The binder, an antibody Fv, covers a mixed surface of L-rhamnose mutarotase from the Terrabacteria group: a largely polar helical stretch, a hydrophobic patch on the strands, and loops rich in charged residues and glycine.

Target sequence: MTQRSAFVLRVRPECVDEYVEAHREVWPEMLEALKGAGIRNYTIFRAGSEMFGYFEADDLDAAERYLSQQEICTRWQDAMARLLEERVPDGGPPPLLEVFRLE

Starting design: VH: EVQLVQSGAEVKKPGESLKISCKGSGYDFTEGYIAWVRQMPGKGLEWMGMIRPSDSKIRYSPSFQGQVTISADKSITTAYLQWSSLKASDTAMYYCARAVSTEQPYFEYWGQGTLVTVSS VL: DIVMTQTPLSSPVTLGQPASISCRSSQSVKYSIFSNDLSWLQQRPGQPPRLLIYKVLARISGVPDRFSGSGAGTDFTLKISRVEAEDVGVYYCMQSVKTPYTFGGGTKVEIK

Predicted structure:
């Protein structure tokens, strides 16, 4: 059964264009890691400096275990970190909860 | 070259005040966090709190809230740890450490430590 | 607070042999599906702590490849494939997902 996840990130306002451009040219190895994890329909929407991400997998826990073992994910996240606003200090932003879906 | 240079060892008596320093160089001091870590003699590491120098926002460990004051002066790229009234139990080594990213904090750079001895 | 429990407390090892250090957190240290905020530090006798590994598996520049990290969620491992004399010291895991940031109790690696 397909599981779904969403998130919100805040990009530094002066870095929005750079963030968007980086996602036009996501590193091939990073794309392969996402596919290897079983991630599908990974889409990021922008409203101002806020980014709204959505993705699917058959098993999100398995996808997390796989991705957390991939060095490329760490390198990608290190590259993106300077573009982002400070994280929320107490464990990051809360996960988004699904309230409606039309099949 | 990123460096964190701490002030020298201190020998103090109970009840005295103390302010120790951690001077950063070789990087943009306003990026990231500076944390303070205590190591009591023969013991492990304890995170005391951290400051974001860009806006002086401070996070304290509950164990140290109200016990110490963390501050920073951007103009001289220096962070501080301060006691208003030392106790013998404050005898310890104190390290400062820098997290490069405020989004994914991990502490890559450490100062050499400041030994604080509080005894009569 | 997230409690970090390390085992063993002491790991005497013969030179050239492997060492393995376990760290278990009382809560997940996952920041996102893509990362866990778990670091490994080394403290040689008389020296300040030194970051070896961040985000579970990423070695800091200059750290030998005999050091490797693994794990996810709440269970993490640091391995030293062939212990050398310079590896003597205390190793700490640290979580930085939620304040207060917390360390494991330490694992002393020593040559027997």

Residues are numbered sequentially along each chain. All structures and binding effects described here come from computation, not measurement.

## Trial 1

Light-chain S32Y+I33L+L57P is predicted to outperform the starting design. In CDR-L1, S32 only grazes target E64 and Q77, whereas Y32 rests against target F7 and L9 on the strands. Light-chain L33 keeps the contact that I33 makes with target F55 but gives up E64 and L67. In CDR-L2, L57 lies against target Q69 and E71, while P57 merely brushes S68.

Covering hydrophobic side chains with an aromatic ring may outweigh these losses, although new salt bridges to target E64 and E86 could also contribute. All three edits pass into the running best.

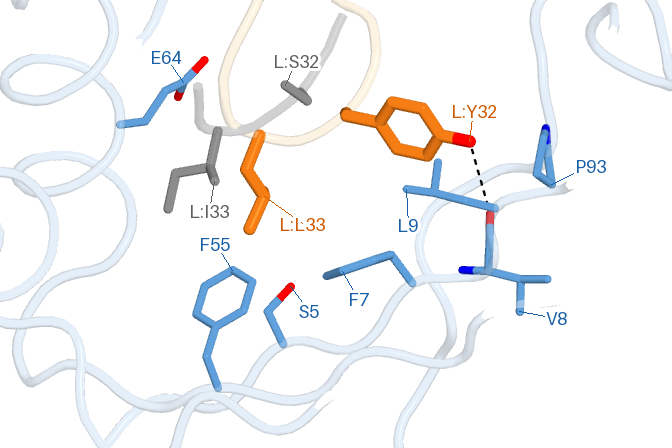
Light-chain I33L and S32Y near target F7, L9 and F55, with old side chains gray, new ones orange and target residues blue. Each close-up shows one of several predicted models, with close polar atoms joined by dashes; the text goes by what most predictions agree on, which may be fewer bonds.

## Trial 2

Predicted affinity for heavy-chain S101L+E103N with light-chain D37Y goes down sharply. In the running best, heavy-chain S101 hydrogen-bonds to the backbone of target A81, and both heavy-chain E103 and light-chain D37 form salt bridges with target R87. The variant cannot be placed reliably, so its contacts are unknown. Removing these acidic partners of the arginine is a plausible cause, as is the added bulk.

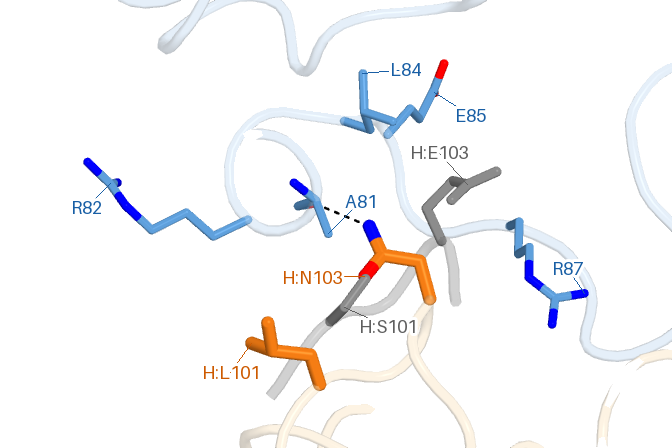
Heavy-chain E103N and S101L beside target A81, L84 and R87.

## Trial 3

The variant with heavy-chain T102S and light-chain Y31F is likely to bind far less avidly than the running best. Heavy-chain T102 only skims target L84, E85 and E86, while light-chain Y31 lies against target R87, G91 and G92. The edits remove just a methyl and a hydroxyl group, yet no dependable binding geometry emerges. The old contacts do not explain so large a loss.

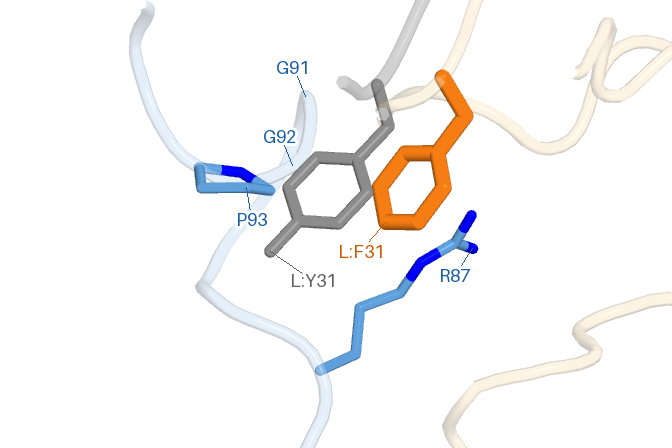
Light-chain Y31F beside target R87, G91 and G92.

## Trial 4

Heavy-chain T102P with light-chain Y31Q+T99N is predicted to destabilize the complex greatly. The edits remove the light-chain ring that covers target R87, G91 and G92, along with the threonine that hydrogen-bonds to target D90. Proline also restricts the CDR-H3 backbone. Any of these could matter, but the model is too uncertain to show new contacts.

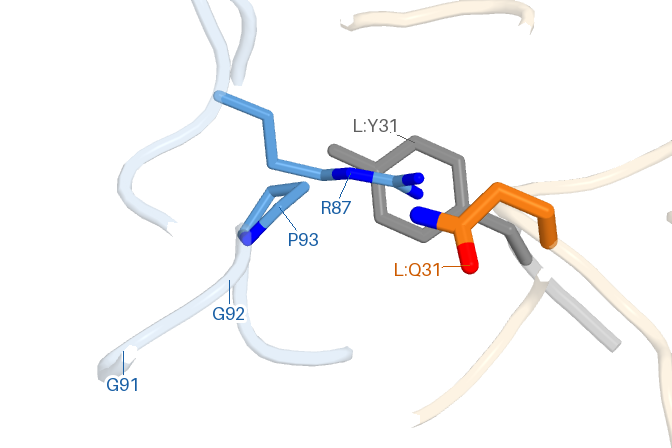
Light-chain Y31Q near target R87, G91 and G92.

## Trial 5

The complex bearing heavy-chain E31R+E103W and light-chain Y31R is likely much looser than with the running best. Heavy-chain position 31 trades a salt bridge with target R82 for a positive charge near target R12. Heavy-chain W103 reaches target L9, A81 and P93 but cannot replace the glutamate's salt bridge with R87. Light-chain R31 hydrogen-bonds to the backbone of target G91 while losing R87 and G92.

Heavy-chain bonds to target E86 also disappear. Making the binder more positive probably suits this arginine-rich surface poorly.

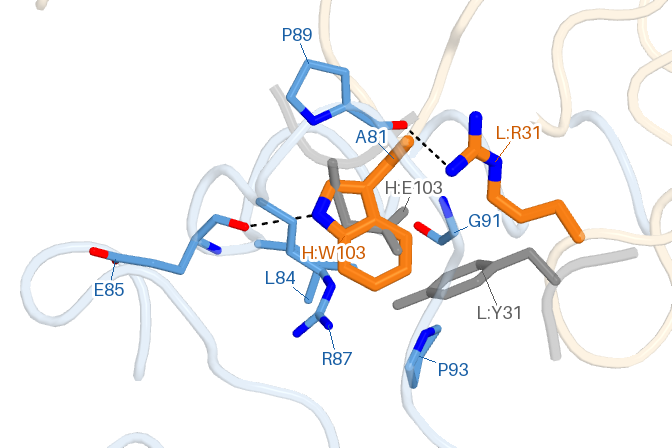
Heavy-chain E103W and light-chain Y31R among target A81, L84, R87 and G91.

## Trial 6

With light-chain Y32H+S35I in place, the target is predicted to be engaged better than by the running best. Light-chain H32 retains the tyrosine's contact with target F7 and exchanges L9 for P93. Light-chain S35 has no lasting partner, but I35 settles against target T74 and Q77, plausibly covering the nonpolar parts of these helical side chains. Nearby, light-chain K55 gains a hydrogen bond to target Q77.

The effects of the two edits cannot be separated, and both are carried forward.

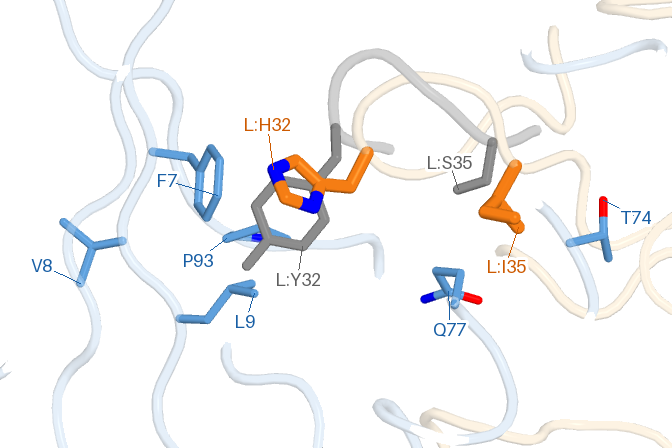
Light-chain Y32H and S35I with target F7, T74, Q77 and P93.

## Trial 7

Heavy-chain T102I+E103W with light-chain H32Y is predicted to underperform the new running best by a wide margin. Before the edits, heavy-chain T102 makes backbone hydrogen bonds with target R87, and heavy-chain E103 pairs with that arginine's charge. Light-chain H32 touches target F7 and P93. The variant has no trustworthy placement, though bulkier, uncharged CDR-H3 residues may well disrupt the hold on target R87.

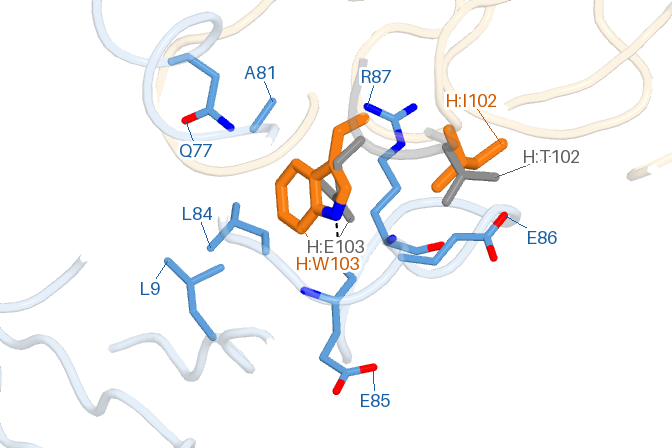
Heavy-chain E103W and T102I near target A81, L84 and R87.

## Trial 8

Predicted affinity for heavy-chain T102I+E103W falls steeply. Again the contacts with target R87 give way to an uncertain model. Because light-chain H32 is retained this time, the heavy-chain pair is enough to cause a large loss, although the share of each edit remains unknown.

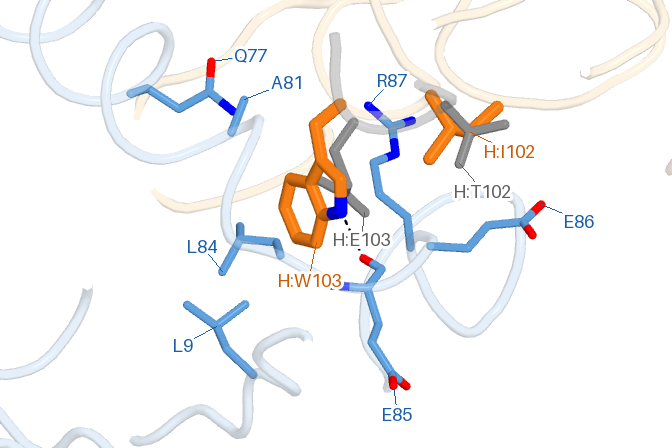
Heavy-chain E103W and T102I alongside target L84, E86 and R87.

## Trial 9

The variant with heavy-chain T102N and light-chain N36S+K55F is likely to bind much less avidly than the running best. Light-chain K55 forms a salt bridge with target D78 and a hydrogen bond with Q77. Phenylalanine can make neither and touches only target T74. Light-chain S36 loses a marginal contact with target S68.

Heavy-chain N102 only grazes target R12 and R87, and the salt bridge from heavy-chain E103 shifts from target R87 to R12. Weaker polar pairing at both helix and loop probably contributes.

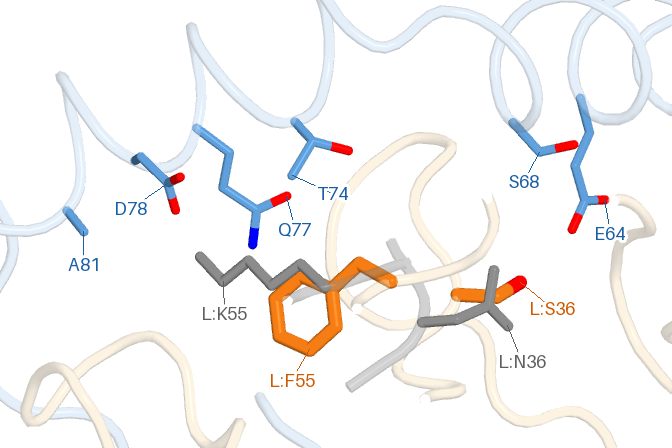
Light-chain K55F and N36S near target S68, T74, Q77 and D78.

## Trial 10

Heavy-chain E103W with light-chain K30S+D37E strongly destabilizes the modelled complex. Light-chain E37 preserves the salt bridge to target R87, but light-chain S30 offers target E64 a hydrogen bond in place of a salt bridge. Heavy-chain W103 gains target L9 and a hydrogen bond to the E85 backbone while surrendering its charge pairing with R87. Heavy-chain Q104 and Y106 also lose packing against target D78. The new contacts apparently do not repay these losses.

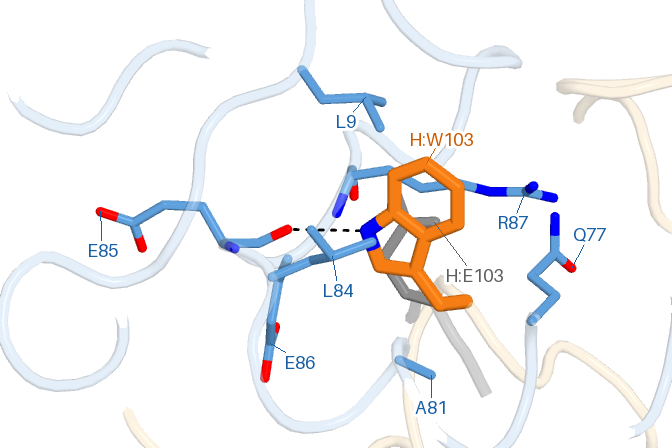
Heavy-chain E103W with target L9, L84, E85 and R87.

## Trial 11

The complex bearing light-chain H32Y+A58S+V97L is likely far looser than with the running best. Locally, little looks harmful. Light-chain Y32 exchanges target F7 for L9, light-chain S58 adds a hydrogen bond to target T74, and light-chain L97 turns a glancing contact with target G91 into a backbone hydrogen bond. However, the unedited heavy-chain T102 loses its hold on target R87, suggesting a cost away from the edited sites.

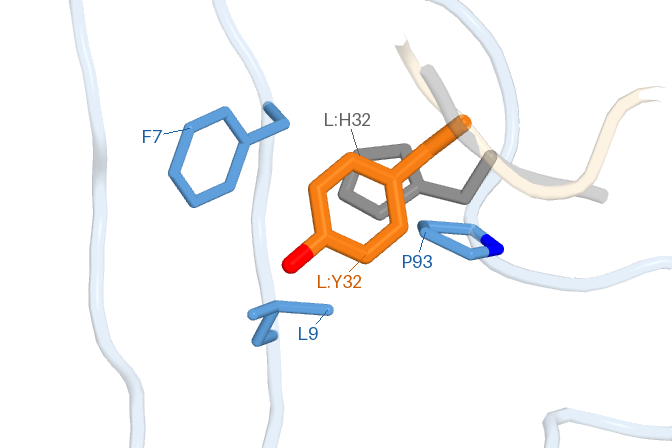
Light-chain H32Y beside target F7, L9 and P93.

## Trial 12

With heavy-chain E103W and light-chain A58S in place, predicted engagement of the target is much worse than by the running best. The serine again hydrogen-bonds to target T74, and the tryptophan again reaches target L9 and the E85 backbone. Lost are the glutamate's salt bridge to target R87, the contact of heavy-chain Q104 with target R82, and the hydrogen bond from heavy-chain Y106 to target D78. The large indole ring may unsettle its CDR-H3 neighbors.

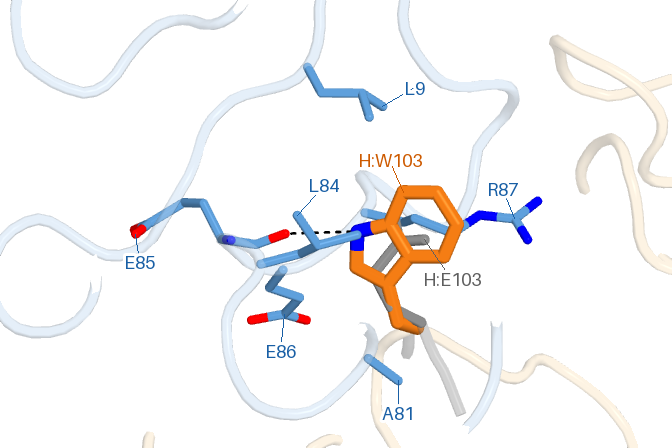
Heavy-chain E103W among target L9, A81, E85 and R87.

## Trial 13

Heavy-chain E31D with light-chain F34Y+R59F is expected to fall far short of the running best. The shorter heavy-chain D31 loses the salt bridge to target R12, and light-chain F59 lacks the arginine's hydrogen bonds with target E71 and R75. Light-chain Y34 stays against target L67, S68 and C73 but exchanges Q77 for M30, where a hydroxyl may be poorly accommodated. Heavy-chain T102 also releases target R87, so no single cause stands out.

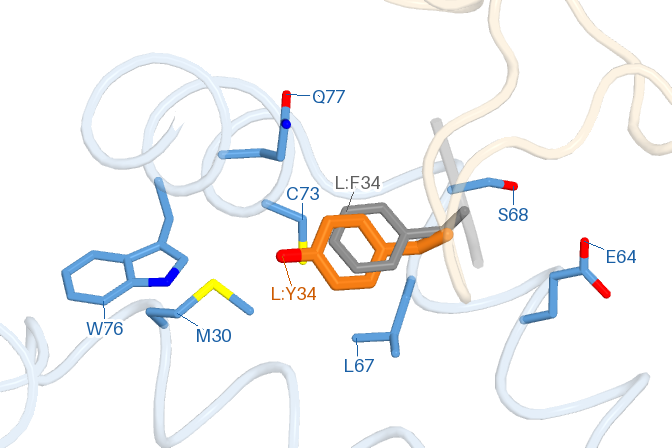
Light-chain F34Y near target M30, L67, S68 and C73.

## Trial 14

Predicted affinity for heavy-chain Y106R with light-chain V97L drops a long way. Heavy-chain Y106 both lies against target D78 and hydrogen-bonds to it, and the arginine substitutes a salt bridge. Light-chain L97 again bonds to the backbone of target G91. As in trial 11, which shares that light-chain edit, heavy-chain T102 parts from target R87. Complementary charge seems insufficient to offset the lost packing and hydrogen bonds.

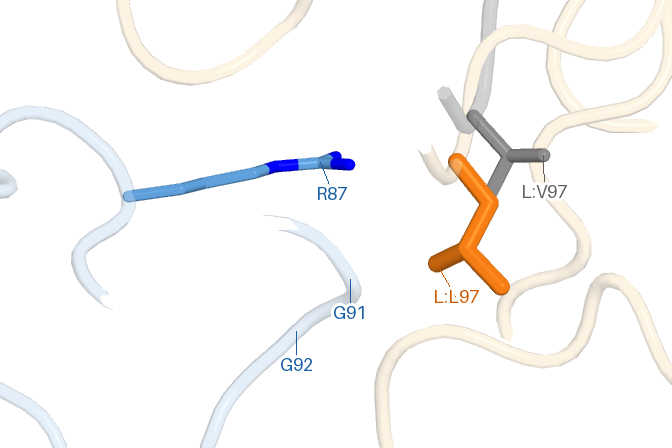
Light-chain V97L beside target R87, G91 and G92.

## Trial 15

The heavy-chain E103W+Q104E+Y106R variant is likely to bind far less avidly than the running best. Heavy-chain Q104 hydrogen-bonds to both the side chain and backbone of target D78, whereas glutamate brings a like charge close to it. Heavy-chain R106 now finds no stable partner, and W103 lacks the salt bridge to target R87, which heavy-chain T102 also releases. Repulsion and lost polar contacts together offer a reasonable explanation.

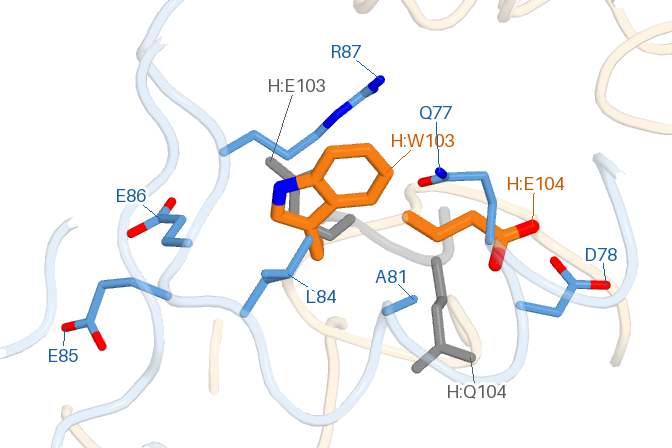
Heavy-chain E103W and Q104E near target D78, A81 and R87.

## The final design

The overall best is the design from trial 6, which differs from the start by light-chain S32H+I33L+S35I+L57P. It is predicted to bind far better than the starting design, with moderate confidence in the modelled interface.

Final design: VH: EVQLVQSGAEVKKPGESLKISCKGSGYDFTEGYIAWVRQMPGKGLEWMGMIRPSDSKIRYSPSFQGQVTISADKSITTAYLQWSSLKASDTAMYYCARAVSTEQPYFEYWGQGTLVTVSS VL: DIVMTQTPLSSPVTLGQPASISCRSSQSVKYHLFINDLSWLQQRPGQPPRLLIYKVPARISGVPDRFSGSGAGTDFTLKISRVEAEDVGVYYCMQSVKTPYTFGGGTKVEIK

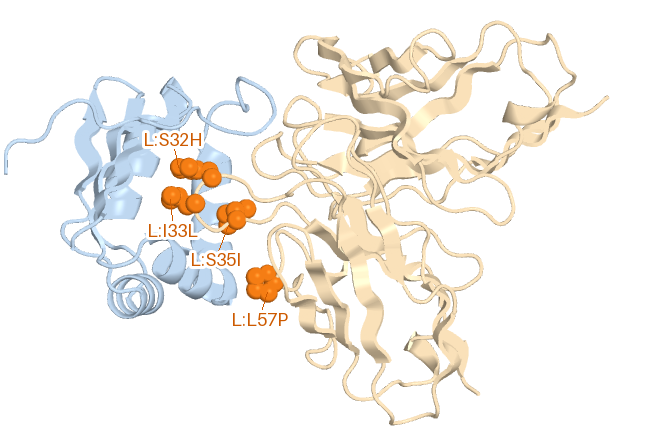
The whole final complex, with the target pale blue, the binder pale orange and side chains that differ from the start as orange spheres.

The predictions favor a CDR-L1 that covers the strands and helical stretch with rings and aliphatic side chains. Light-chain H32 and L33 meet target F7, F55 and P93, while light-chain F34 and I35 meet target L67, C73, T74 and Q77.

Around that packing, they favor keeping the polar partners. Target R87 takes the acids of heavy-chain E103 and light-chain D37, backbone hydrogen bonds with heavy-chain T102, and the ring of light-chain Y31. Target D78 takes the positive charge of light-chain K55 and neutral hydrogen-bond donors at heavy-chain Q104 and Y106. Heavy-chain E31, heavy-chain R52 and light-chain K30 supply opposite charges to target R12, E86 and E64, respectively.

Since every trial combines edits, these preferences are inferences. The predictions argue against placing like charges near target R12 or D78, trading the acid at heavy-chain position 103 for tryptophan, or accepting a new local contact that comes with a weaker CDR-H3 hold on target R87 or D78.